A nanobody against a Fusobacterium DUF4878 domain-containing protein

A phenylalanine on one of the target's strands lies in a hydrophobic patch, between helices on one side and further strands on the other. This patch, on a DUF4878 domain-containing protein from Fusobacterium, is where the starting nanobody (VHH) is modeled. All structures and binding outcomes here are computed, and none has been tested by experiment.

Target sequence, possibly one domain of the protein: MKKIFILMILGIFLTSCSNIGKREEITLKEKESLIVLIEDIKNNLQKGETELLEKTLIPSIRNNFAKDEIQNINFSKVNIFNSKPKFLGERATNIVGFNVQSSTIYYEVEYQLKNEEWKIVKFKERRR

Starting nanobody: EVQLVESGGGLVQAGGSLRLSCVASGIPILLHRMAWYRQPPGNERDWVATIIFIFIQYADSVKGRFTVSRDNAKNTLYLQMNSLEPEDTATYYCWDRRNNIWGQGTLVTVSS

Predicted complex (target, then binder):
Amino acid sequence: MKKIFILMILGIFLTSCSNIGKREEITLKEKESLIVLIEDIKNNLQKGETELLEKTLIPSIRNNFAKDEIQNINFSKVNIFNSKPKFLGERATNIVGFNVQSSTIYYEVEYQLKNEEWKIVKFKERRR
Amino acid sequence: EVQLVESGGGLVQAGGSLRLSCVASGIPILLHRMAWYRQPPGNERDWVATIIFIFIQYADSVKGRFTVSRDNAKNTLYLQMNSLEPEDTATYYCWDRRNNIWGQGTLVTVSS
């Protein structure tokens, strides 16, 4: 009886400790910084500039980045658009679309705020 | 209608190089998930590389030796194959995943 009581209290305390270092809400300035980052990436891509996107990708995604192929893309013919990000704590998600003429591809994108910087942690083609 | 036509296969000595082409019609290859596969004689079709928009992935067996590229104006996918080995002998195919369309294939033979 007493030993079970101690284990339950410790379990509750450990759960509370696991949440202490993780913010459930972020500031408006932090949310706005993601919106600005997305626009800056889009503007840079329109100029053929990839460095900001590369820096924003986590390594597992960046390893598949085809930097040399971007130089062969005429971005003046590519429409880039995105949905408004949905925030959940230090994470955010949106949809990013790319359109050339009648063809459109959509990506589901997930962002993580880490060390005061947003990183892209998921970049997955939607099959629709 | 969607069509893929491979070309550029042939006989090459080990250590040599070869460039394959895949000319696409009916789709803009820039926005399609395109892949190279190969089928060695008497074996199953093996994945070689995939390109979609600004991302490329390679099979470990070809990484560093093979390079995928595109000419978007010609709607053409390329496979540059360097440091060829006899084990690279196969029929090479390009594939459009969205439409599940394959080309006819082009035979590459690497002699020792």

Numbering runs sequentially along each chain and follows no antibody scheme. The phenylalanine is the target's F98, which the binder meets with L31 in CDR1 and F53 in CDR2. Every edit is to the binder, and each variant is built on and compared with the baseline, the best design up to that point.

Summed up in a word, the prediction for I54L is better. In CDR2, isoleucine packs on the target's F65 and I70 and makes a backbone hydrogen bond with A66. Leucine gives up that bond and F65 but lies against A66, E69, I70 and F123. Its branch sits farther from the backbone, which may help it span the space between the target's helices and strands. I54L joins the baseline.

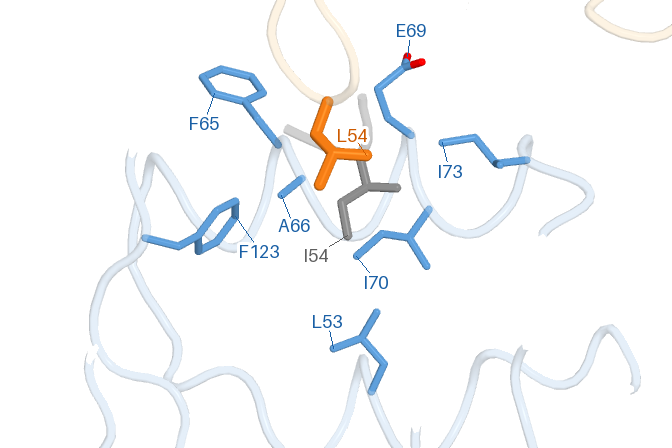
I54L near target F65, A66, I70 and F123, with the old side chain gray, the new one orange and target residues blue. These views use one predicted model apiece and draw its polar contacts as dashes; the text counts only contacts that most of the models share.

For R33S, Q57Y and R98A together, predicted binding moves upward. In CDR1, position 33 trades a salt bridge with the target's E125 for a faint contact. In CDR2, Y57 rests on target N64, where glutamine has no steady partner in the baseline. In CDR3, alanine removes a positive charge close to target R128. Less repulsion and extra packing may both help, though this variant cannot separate them. All three edits are carried forward.

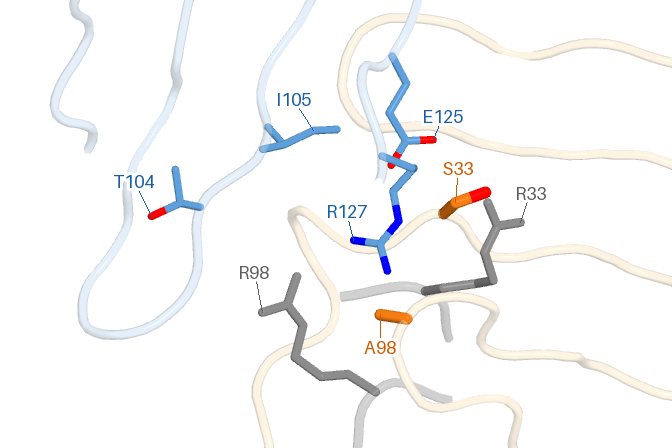
R98A and R33S, with target T104, I105, E125 and R127.

With I52K, L54I and I56M in CDR2, the binder's hold is expected to loosen. K52 only grazes the target's Y107 and E125, losing isoleucine's packing and a backbone hydrogen bond. Position 54 exchanges target I70, F98, Y107 and F123 for F65 and F75, while M56 keeps the old contacts with N64 and A66. The thinner contact with the strands is a plausible cause. The baseline stays.

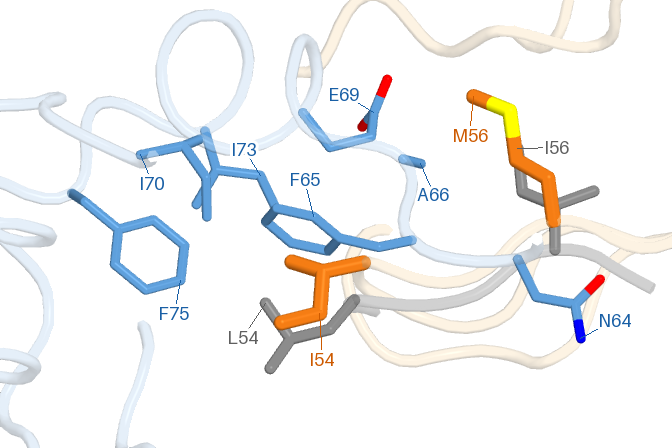
L54I and I56M, with target N64, F65, A66, I70 and F75.

The variant carrying I27T, F53L and Y57F falls far short of the baseline in predicted binding. It has no reliable pose, so only the old contacts can be read. I27 in CDR1 has no steady partner, Y57 touches target N64, and F53 packs on target I73, F75, F98 and I105. Losing that well-surrounded ring is the likeliest problem, but the edit is not isolated.

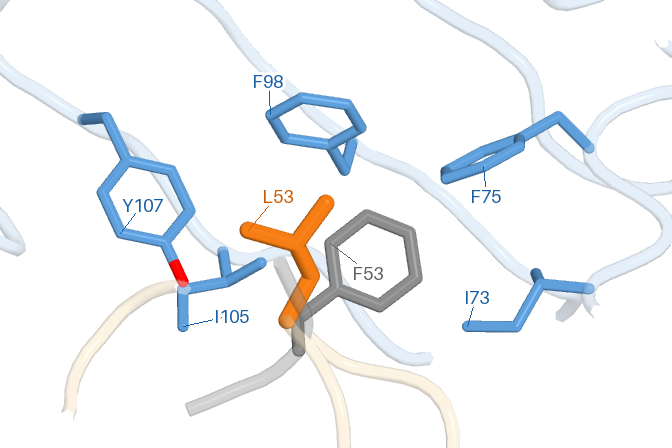
F53L, with target I73, F75, F98, I105 and Y107.

In brief, L30I, L31I and R97K are predicted to be far better. In CDR1, position 30 moves from the target's I73 to F75 and V78. I31 also reaches V78, dropping T104 but keeping F98, N99, V100, S103 and I105. In CDR3, K97 retains the salt bridge to target E125 without arginine's closeness to the like-charged R127. Nearby, binder P28 gains packing on target V100 and S103, and H32 a hydrogen bond to S103. CDR1 appears to seat more fully, and the three edits enter the baseline.

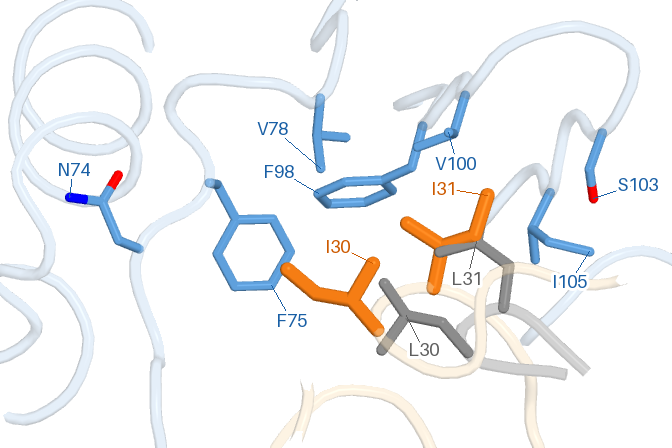
L31I and L30I, with target F75, V78, F98, V100 and I105.

L54I alone sends predicted binding sharply downward. In this baseline, leucine covers the target's F65, I70, I73 and F75. Isoleucine keeps F65, I70 and the backbone bond to A66, and picks up target L53, but loses I73 and F75. Binder I30 also slips off F75. Since the two side chains are isomers, shape is the likely explanation, and leucine stays.

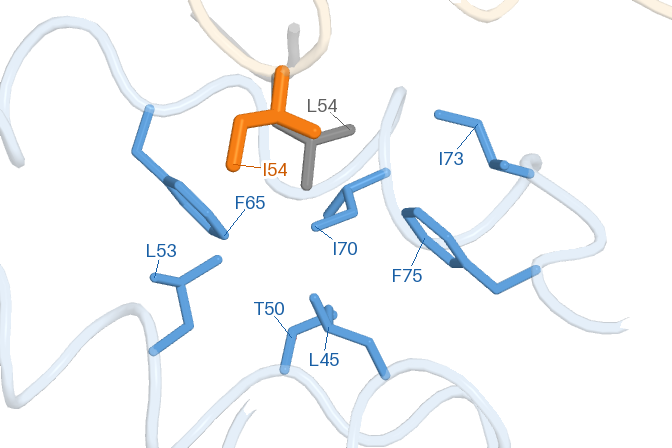
L54I, with target L53, F65, I70, I73 and F75.

When H32Y, I56L and K97H are present, the modeled hold weakens greatly. Y32 packs on the target's S103 and I105 but lacks histidine's hydrogen bond to S103. L56 keeps its backbone bond to target N64 and loses E69. H97 hydrogen-bonds to target E125 and R127, but the salt bridge is gone, as expected of a mostly uncharged side chain. Any of these losses could contribute, and no edit is kept.

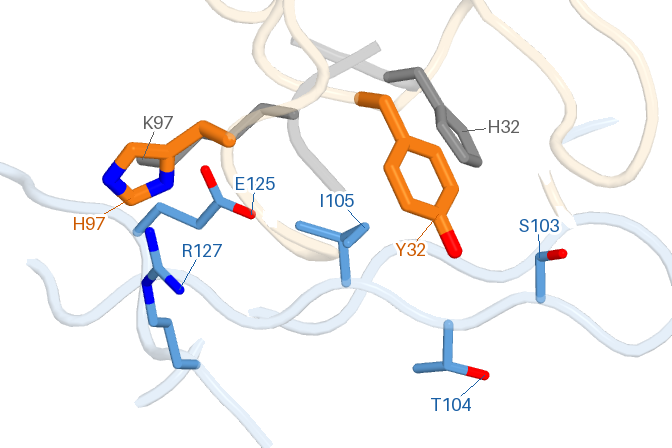
K97H and H32Y, with target S103, I105, E125 and R127.

The binder carrying S33R is computed to underperform the baseline by a wide margin. Serine now hydrogen-bonds to the target's E125, whereas arginine merely brushes E125 and Y107. Binder I30 and I31 both lose target V78. A positive charge looks attractive beside a glutamate, but the long side chain may unsettle the CDR1 packing. Serine remains.

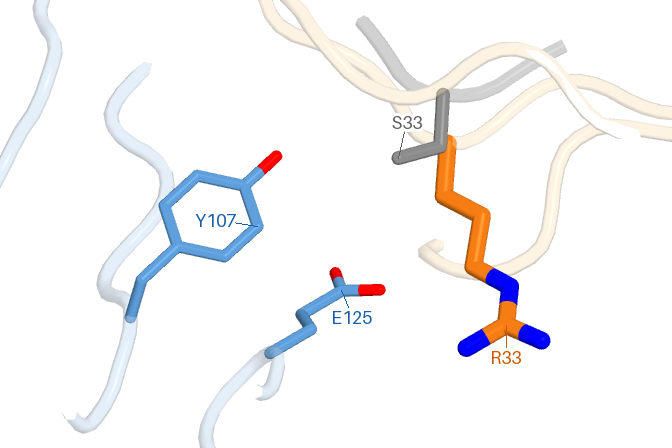
S33R, with target Y107 and E125.

The short verdict on I30L, S33R and L54I, all returns to starting residues, is far worse predicted binding. This time R33 does form a salt bridge with the target's E125. However, position 30 leaves target F75 and V78 for I73, and position 54 loses I73 and F75. The salt bridge apparently cannot make up for the lost hydrophobic contact, and the baseline is unchanged.

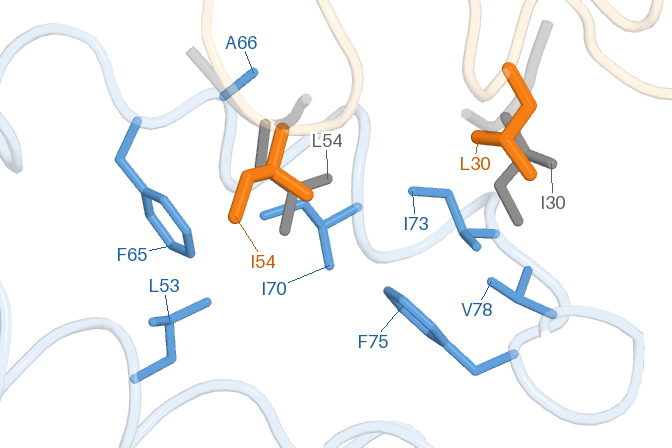
L54I and I30L, with target F65, I70, I73, F75 and V78.

For I31V, the computed direction is steeply down. Valine, one carbon smaller, still meets the target's F98, V100, S103 and I105 but no longer reaches V78 or N99. The neighboring I30 loses target F75 and V78 as well. The extra carbon seems to help hold this stretch of CDR1 in place, so isoleucine stays.

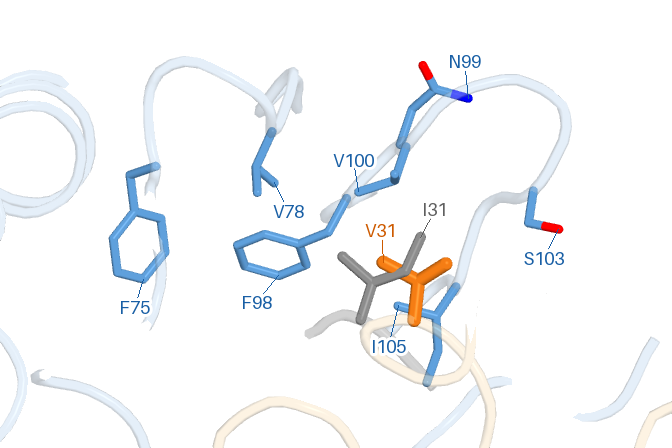
I31V, with target V78, F98, N99, V100, S103 and I105.

Given F53Q, the binder's grip is predicted to slacken greatly. The baseline ring sits among the target's L53, F75, F98 and F123, and with glutamine the complex cannot be modeled with confidence. A polar amide is probably a poor substitute among these nonpolar, mostly aromatic neighbors. This single edit supports the earlier suspicion about position 53 and is dropped.

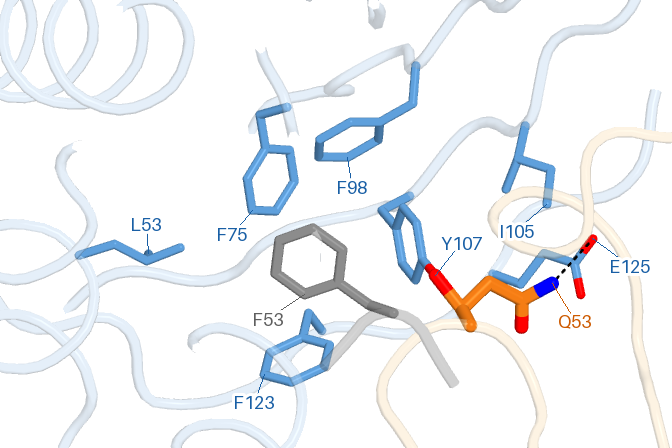
F53Q, with target L53, F75, F98 and F123.

A binder with only I30L trails the baseline by a long way in predicted binding. Leucine lies on the target's I73 in place of F75 and V78, and binder I31 loses V78 too. Isoleucine's branch next to the backbone may suit this spot better. The result isolates position 30 as important within the earlier L30I, L31I and R97K set, and I30 is retained.

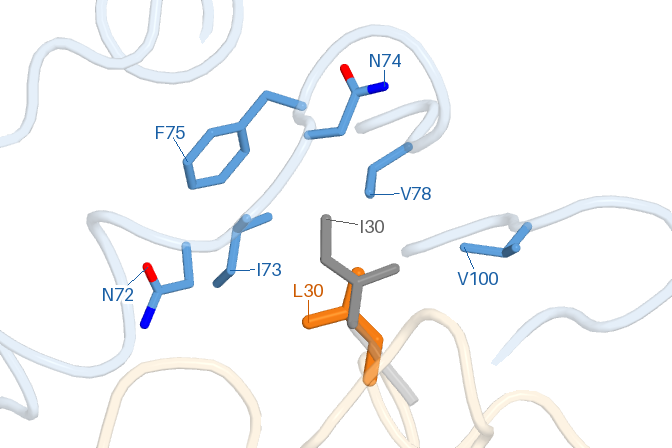
I30L, with target I73, F75 and V78.

Put briefly, I30G, F53V and Y57S come out far worse in the prediction. No trustworthy pose emerges. The edits shrink side chains that touch the target's F75 and V78, its aromatic cluster around F98, and N64, respectively. So much lost surface could explain the result, though the shares cannot be assigned. The baseline stands.

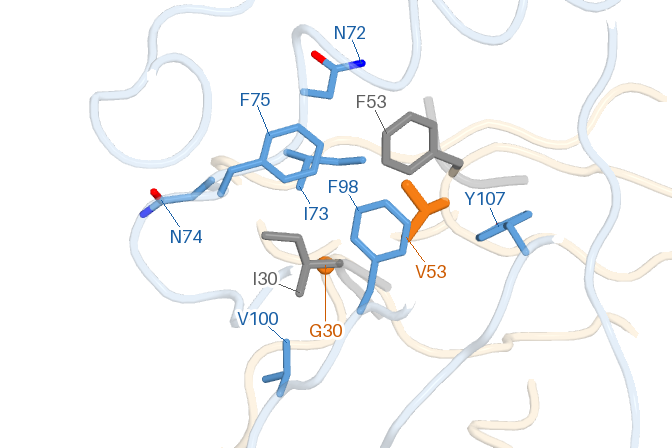
F53V and I30G, with target I73, F75, F98 and V100.

With I31Y, predicted binding heads far downward. Isoleucine fits among the target's V78, F98, N99, V100, S103 and I105, while the tyrosine variant has no dependable placement. Taken with I31V, this suggests a space of limited size, which valine underfills and a ring overfills. The edit is not kept.

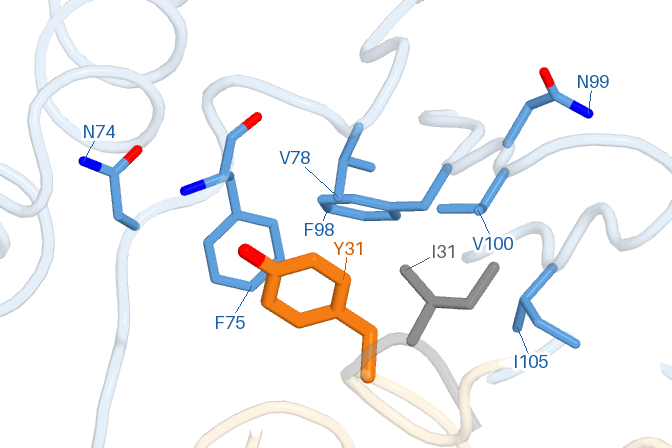
I31Y laid onto the earlier design's pose, with target V78, F98, N99, V100 and I105.

If I52V, F55T and Y57H are present, the hold is expected to become much looser. The pose shifts. F55 packs on the target's L57, I61, N64, F65 and F123; threonine keeps only F123 of these and hydrogen-bonds to Y107 and E125. V52 moves onto target I105 and E125, with a backbone bond to Y107, and H57 leaves N64 for E125. The new polar bonds seem a poor exchange for packing against the helical side, and the baseline is kept.

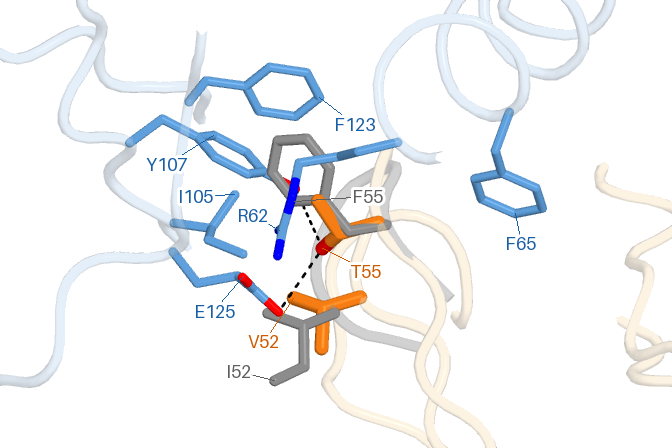
F55T and I52V, with the old binder laid onto the new pose and target F65, I105, Y107, F123 and E125 drawn.

The design bearing I30V, F53G and Y57F ranks far below the baseline in predicted binding. Its position on the target is uncertain. Valine shortens the side chain facing target F75 and V78, glycine removes the ring facing F98, and F57 lacks the hydroxyl of the tyrosine beside N64. Loss of F53 is again the main suspect, so little can be inferred about the other two edits. None is adopted.

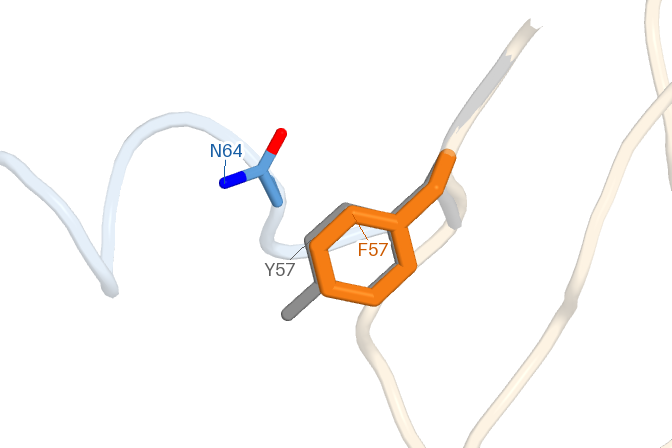
Y57F laid onto the earlier design's pose, with target N64.

The best design overall carries L30I, L31I, R33S, I54L, Q57Y, R97K and R98A. Its modeled interface is confident, and it is predicted to bind far better than the start.

Final nanobody: EVQLVESGGGLVQAGGSLRLSCVASGIPIIIHSMAWYRQPPGNERDWVATIIFLFIYYADSVKGRFTVSRDNAKNTLYLQMNSLEPEDTATYYCWDKANNIWGQGTLVTVSS

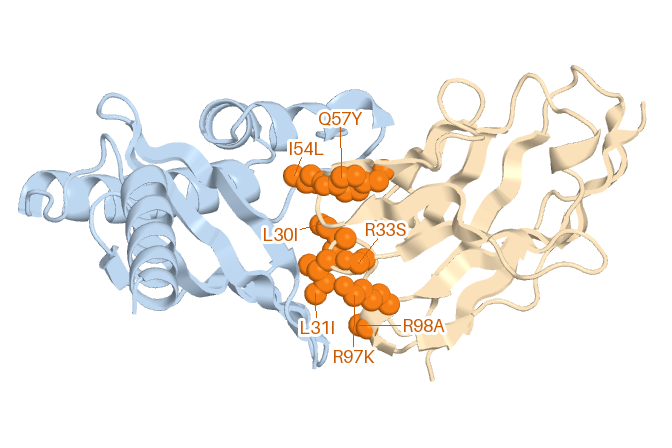
The final complex, with the target pale blue, the binder pale orange and the side chains that differ from the start as orange spheres.

The predictions favor closely fitted hydrophobic side chains at the center of this site. In CDR1, that means isoleucine at 30, against the target's F75 and V78, and at 31, between V78 and the strands around F98. In CDR2, it means phenylalanine at 53 in the target's aromatic cluster and leucine at 54 across F65, I70, I73 and F75. F55 covers the helical side, though its role is never isolated. Backbone bonds to target N64 and A66, and framework contacts along target E69 to N72, extend the interface.

At the polar edge, the predictions favor a small serine at 33 beside the target's E125. H32, Y57, K97 and A98 also belong to the best combination, but are tested only in groups. They argue against replacing F53, making position 31 smaller or aromatic, using leucine at 30 or isoleucine at 54, and trading hydrophobic packing for an extra salt bridge or hydrogen bond.